# A nanobody against a bacterial nucleotidyltransferase domain-containing protein

Target, a bacterial nucleotidyltransferase domain-containing protein: MLSETDQQIVNRFKGLLHEQGVPVEDLIVFGSRARGDAETDSDLDILIVVSRKDKEVVRIVDHCAWEIGFNESIIIQPVVMTHQQAYESPERVSLLMQAVREEGVHV

Starting nanobody, numbered sequentially along the chain: QVQLQESGGGLVEAGGSLRLSCLGSGLGFDFVVMGWFRQAPGKEREFVASINLITGRTNYADSVKGRFTISRDNAKNTVYLQMSSLKPEDTAVYYCAGRDEGNNRVWGQGTQVTVSS

All structures and binding effects described here are inferred by computation, and none has been observed experimentally.

## CDR2, CDR1 and the helical face

The first step is N52K, and predicted affinity falls far below that of the starting design. Binder Asn52, in CDR2, only grazes target Glu67. A lysine beside a glutamate might seem a natural pairing, but the variant cannot be placed on the target with confidence. There may be too little room here for a long, charged side chain. The starting design remains the running best.

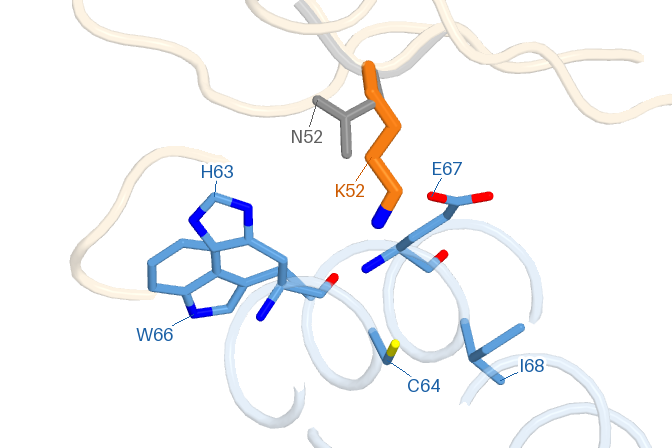
N52K laid onto the earlier design's pose near target His63, Trp66 and Glu67, with the old side chain gray, the new one orange and the target's residues blue. Here and below, any dashes link polar atoms that lie close in one sampled model; the text follows the consensus of the predictions, so the two can differ.

Next, S50V and A97D come together, and the pair is predicted to be very harmful. Binder Ser50 in CDR2 and Ala97 in CDR3 both lie against target Phe70, and the serine also hydrogen-bonds to target Asn71. Valine cannot make that side-chain bond, while aspartate brings a charge up to an aromatic ring. Either could be costly, but the variant has no reliable pose and the two effects cannot be separated.

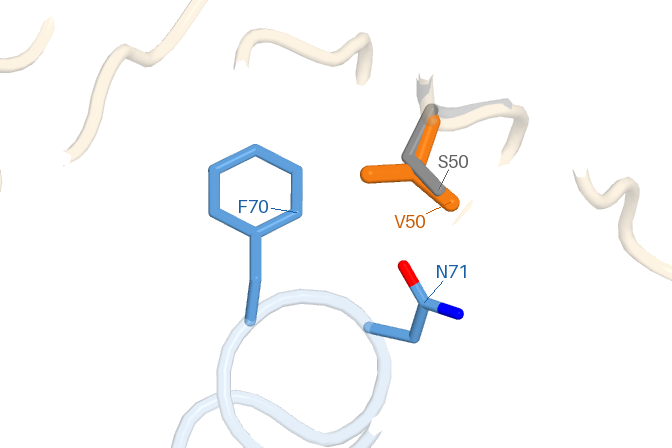
S50V laid onto the earlier design's pose, with target Phe70 and Asn71.

With V32G, predicted affinity is lower than the running best's. Binder Val32, in CDR1, rests against the indole of target Trp66. Glycine removes that nonpolar surface and makes the loop more flexible, either of which could explain why the binding mode becomes uncertain. Valine stays.

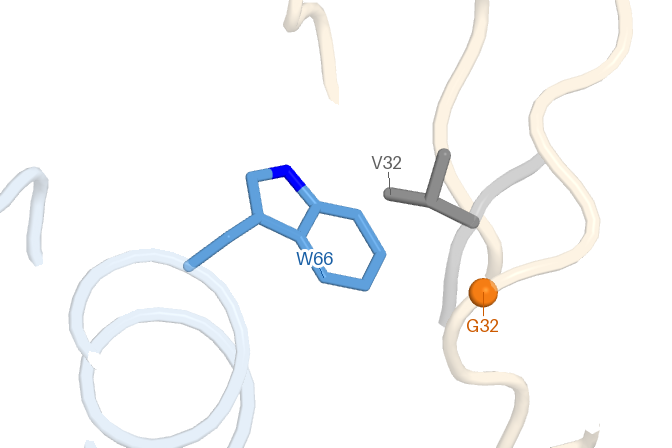
V32G beside target Trp66.

Two CDR3 mutations follow, E101L and R105Y, and predicted affinity drops sharply. Binder Glu101 lies along target Trp66, while binder Arg105 touches the target's Phe70 and hydrogen-bonds to its backbone. Trading charged residues for leucine and tyrosine might seem to suit these aromatic neighbors, yet no convincing complex emerges. The loss cannot be assigned to either mutation alone, and neither is kept.

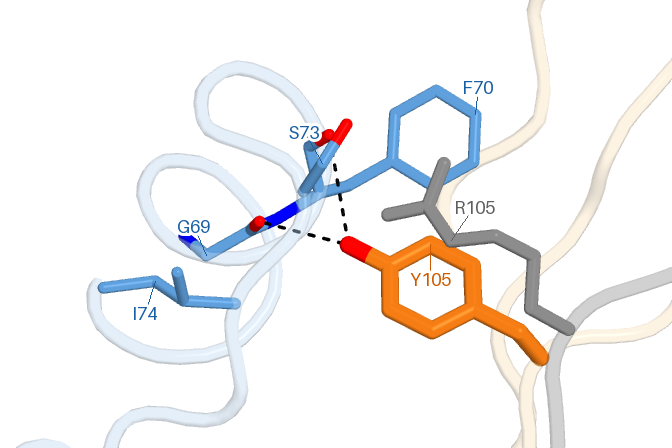
R105Y, with target Gly69, Phe70, Ser73 and Ile74.

R57S is predicted to be strongly harmful. In the running best, Arg57 of the binder's CDR2 forms a salt bridge with target Glu67. Serine has neither the charge nor the reach to replace it, and the variant finds no dependable pose. This suggests that the ion pair helps locate the nanobody on the helix.

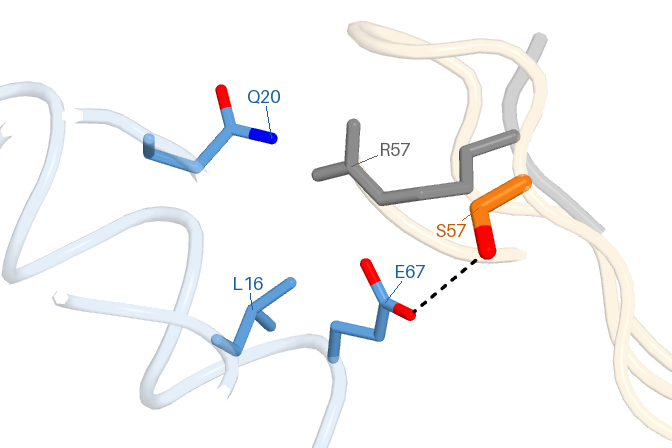
R57S among target Leu16, Gln20 and Glu67.

Back in CDR1, V33Y gives a much lower predicted affinity. Binder Val33 is one of several residues gathered around target Phe70. Tyrosine could in principle stack with that ring, but it needs much more space than valine, and the modelled complex becomes unreliable. Crowding is a plausible cause, so an aromatic target residue need not call for an aromatic partner.

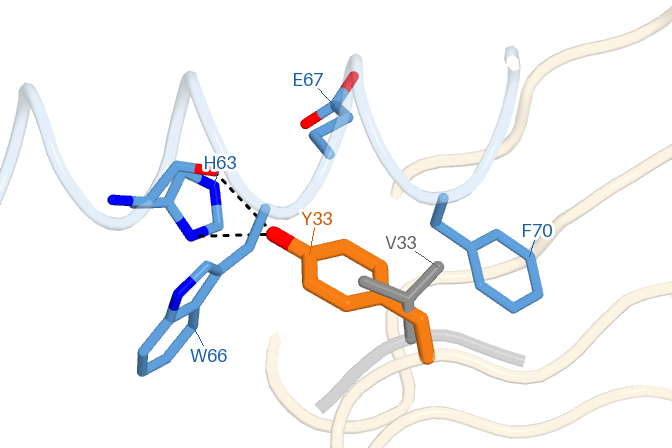
V33Y, with target His63, Trp66, Glu67 and Phe70.

Predicted affinity also falls steeply with R57Y. Tyrosine restores much of the bulk that serine lacked and offers a hydroxyl, but being neutral it cannot reproduce the binder's salt bridge to target Glu67. Again the nanobody has no well-defined placement. Size alone apparently does not replace arginine's positive charge and flexible reach.

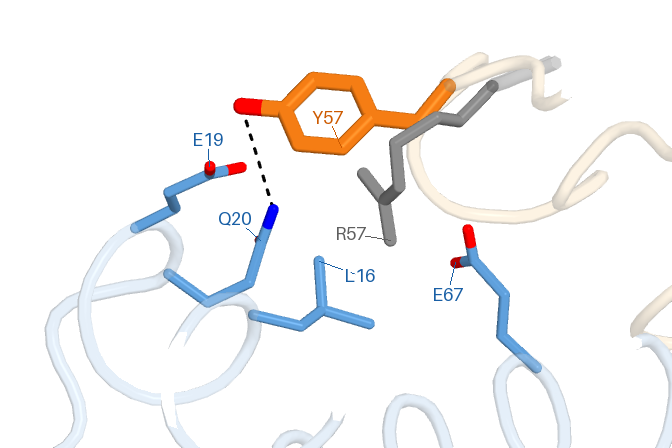
R57Y near target Leu16, Glu19, Gln20 and Glu67.

## CDR3 along Trp66, Phe70 and Ile75

The next step, N103F, is predicted to be very harmful. Binder Asn103 sits against Ile75, on a strand of the target. Phenylalanine looks like a reasonable hydrophobic partner for isoleucine, but this variant yields no trustworthy pose. The original contact does not explain the loss, and asparagine is retained.

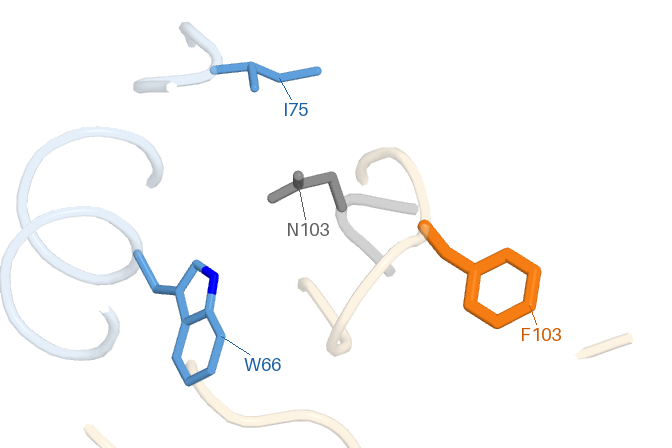
N103F, with target Trp66 and Ile75.

E101F lowers predicted affinity relative to the running best, which is still the starting design. This time the complex can be read: the new phenylalanine contacts target Trp66, just as the binder's glutamate did. Since the contact survives, it does not account for the decline. Glutamate may suit the loop's conformation or exposure to water better than a hydrophobic side chain does.

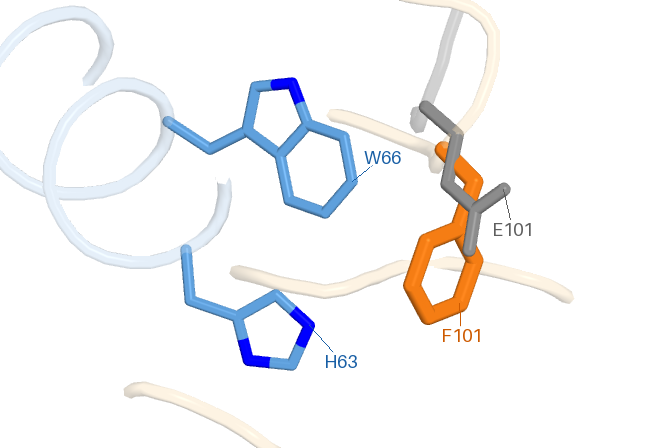
E101F near target His63 and Trp66.

M34S and R105K are made together, and predicted affinity rises. Binder position 34, in CDR1, only brushes target Phe70, whether it holds methionine or serine. Binder Lys105 keeps the arginine's contact with Phe70 but lacks its hydrogen bond to that residue's backbone. Meanwhile, binder Arg99 gains a hydrogen bond to the backbone of target Gly69.

The smaller side chains may let CDR3 settle differently around Phe70, although neither mutation can be credited individually. Both are carried forward in the new running best.

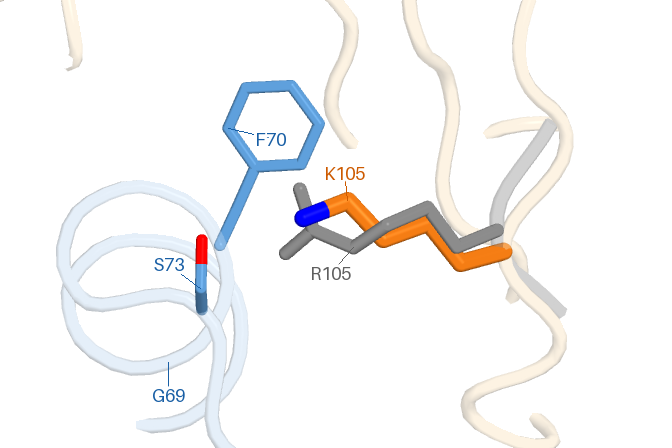
R105K beside target Gly69, Phe70 and Ser73.

On that background, R99Q is predicted to be helpful. Binder Arg99 touches target Phe70 and hydrogen-bonds to the backbone of target Gly69 and Ile74. Glutamine keeps the Phe70 contact and gives up those bonds. Elsewhere, binder Lys105 gains a hydrogen bond to the Phe70 backbone, and binder Arg57 loses a salt bridge that it makes with target Glu19 in the preceding design.

The contacts alone do not explain why this exchange is favorable. Perhaps a shorter, neutral side chain is easier to bury beside Phe70 and lets the lysine approach. R99Q joins M34S and R105K in the running best.

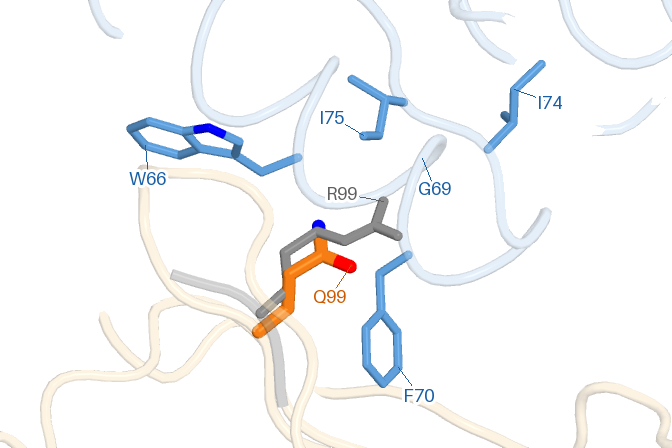
R99Q, with target Trp66, Gly69, Phe70, Ile74 and Ile75.

N103Y is predicted to be harmless, leaving affinity about level with the running best. Tyrosine retains the binder's contact with target Ile75, extends to target Trp66 and hydrogen-bonds to the backbone of target Ile76. However, binder Lys105 loses its bond to the Phe70 backbone, which may cancel the gains, and the mutation is not adopted.

Position 103 can therefore hold an aromatic ring in this model. The hydroxyl might be why tyrosine fares differently from phenylalanine, but the two are tested on different backgrounds, so the comparison is not clean.

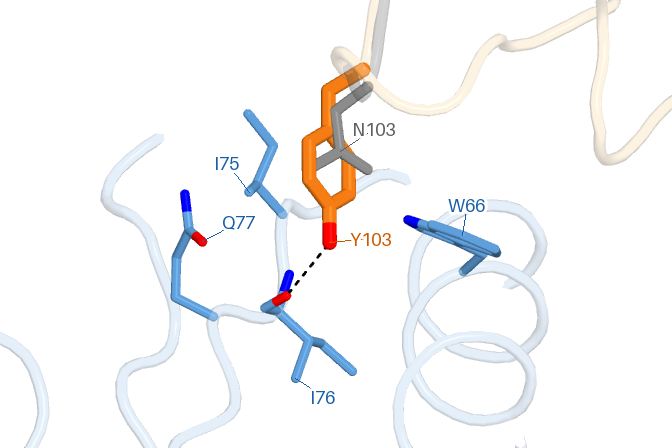
N103Y among target Trp66, Ile75, Ile76 and Gln77.

## The small side chains around Trp66 and Phe70

With V33A, predicted affinity is far lower. In the running best, binder Val33 touches target Trp66, Glu67 and Phe70, whereas alanine reaches only Phe70. Binder Arg57 gains some packing against Glu67, apparently without compensating. Taken with V33Y, this suggests a closely fitted space on the helix that tyrosine overfills and alanine leaves partly empty.

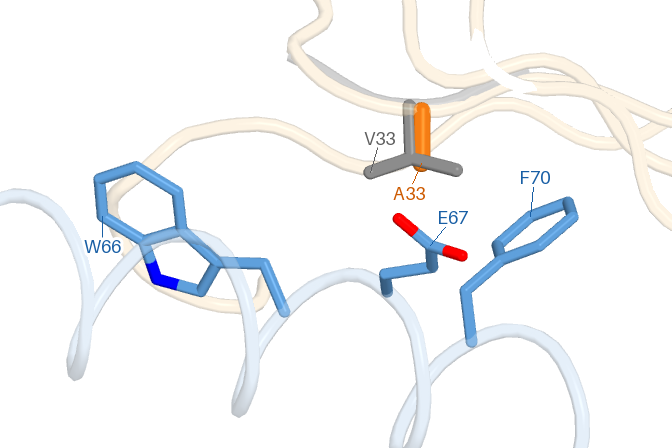
V33A facing target Trp66, Glu67 and Phe70.

S50T adds just a methyl group to the binder, yet predicted affinity falls a long way. Threonine preserves both the contact with target Phe70 and the hydrogen bond to target Asn71. The visible loss is elsewhere: the backbone of binder Glu101 no longer hydrogen-bonds to target Trp66.

The local contacts do not explain so large a penalty, though the added branch may nudge the nanobody out of register. Valine is branched in the same way, so this would also fit the earlier S50V and A97D result. Serine stays.

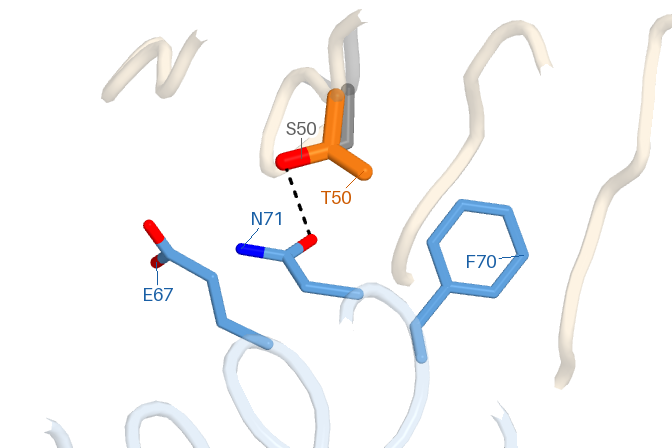
S50T, with target Glu67, Phe70 and Asn71.

V32T is predicted to be harmful. Threonine has nearly the shape of the binder's valine, with a hydroxyl in place of one methyl, but it keeps no consistent contact with target Trp66 or any other target residue. The bond from the binder's Glu101 backbone to Trp66 disappears too. Together with V32G, this points to a need for nonpolar surface against the indole.

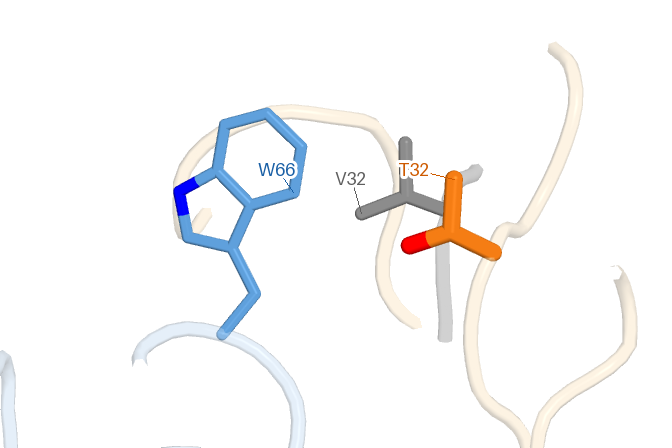
V32T next to target Trp66.

## CDR2 between Gln20 and Glu67

R57A brings a large fall in predicted affinity. In the running best, binder Arg57 lies against target Leu16 and Gln20, hydrogen-bonds to Gln20 and forms the salt bridge with target Glu67, tying together helical segments far apart in sequence. Alanine sustains none of this. Binder Val33 also loses touch with Glu67, and binder Lys105 loses its bond to the Phe70 backbone, suggesting that the arginine steadies the wider interface.

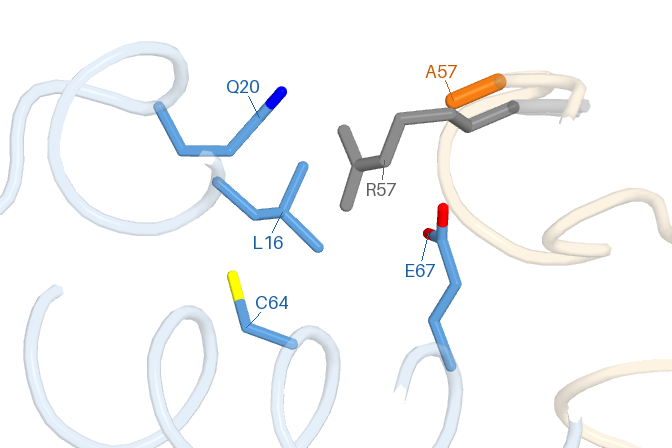
R57A, with target Leu16, Gln20, Cys64 and Glu67.

With R57I, predicted affinity is again much lower than the running best's. Isoleucine offers more nonpolar surface than alanine, but it only skims target Gln20 and Glu67 and makes no lasting contact with target Leu16. It can form neither the hydrogen bond nor the salt bridge. As with serine, tyrosine and alanine, the likely shortfall is the lack of a long side chain ending in a positive, hydrogen-bonding group.

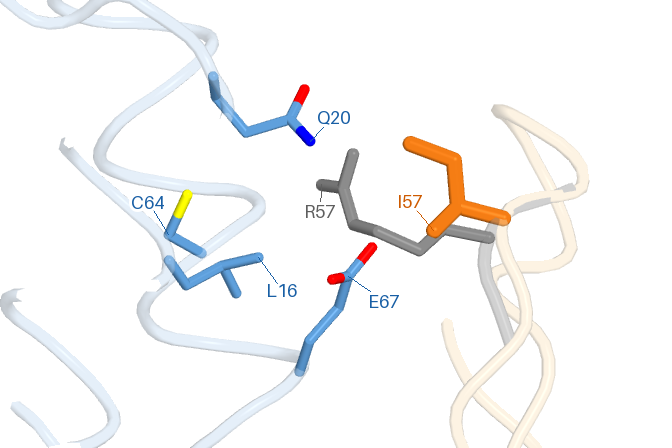
R57I near target Leu16, Gln20, Cys64 and Glu67.

## The whole interface

The best design overall carries M34S, R99Q and R105K. Its predicted affinity is much higher than the starting design's, and its modelled interface is moderately confident.

Final nanobody: QVQLQESGGGLVEAGGSLRLSCLGSGLGFDFVVSGWFRQAPGKEREFVASINLITGRTNYADSVKGRFTISRDNAKNTVYLQMSSLKPEDTAVYYCAGQDEGNNKVWGQGTQVTVSS

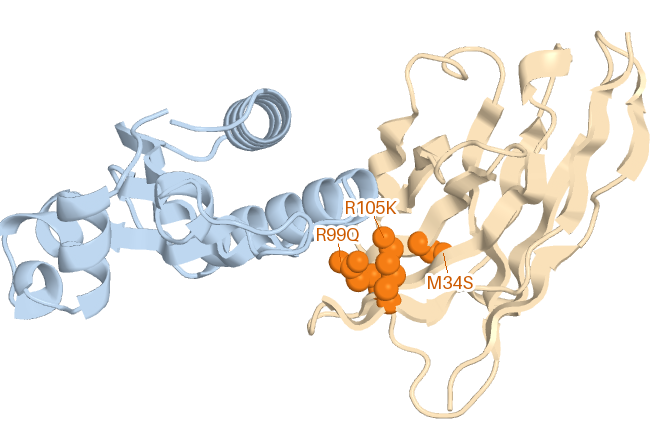
The whole final complex, with the target pale blue, the binder pale orange and the side chains that differ from the start shown as orange spheres.

The predictions favor a binder that fits closely around the target helix bearing Trp66, Glu67, Phe70 and Asn71. Target Phe70 is the center, surrounded by binder Val33, Phe37, Ser50, Ala97, Gln99 and Lys105. Among the residues tried, position 33 does best with a medium-sized nonpolar side chain, and position 50 with a small, unbranched hydroxyl for target Asn71. Neutral glutamine is preferred to arginine at 99, while Lys105 and Ser34 are supported only as a pair.

For target Trp66, the models favor nonpolar Val32 and the retention of Glu101 on the binder. Around target Glu67 they favor the long, positive Arg57, which also reaches target Leu16 and Gln20, and the compact Asn52, which in the final model hydrogen-bonds to target His63 and Glu67. Binder Phe47 and Ile54 contact target Asn71 and His63 respectively, but neither is varied, nor is Phe37. Binder position 103, beside target Ile75, accepts asparagine or tyrosine about equally on the final background.

The predictions argue against removing the charge at binder position 57, putting lysine at 52, branching at 50, changing the size of Val33, or making position 32 smaller or polar. They also discourage adding hydrophobic bulk simply because the target surface is aromatic: every aromatic substitution tried is at best neutral, and the predicted gains come with smaller side chains near Phe70.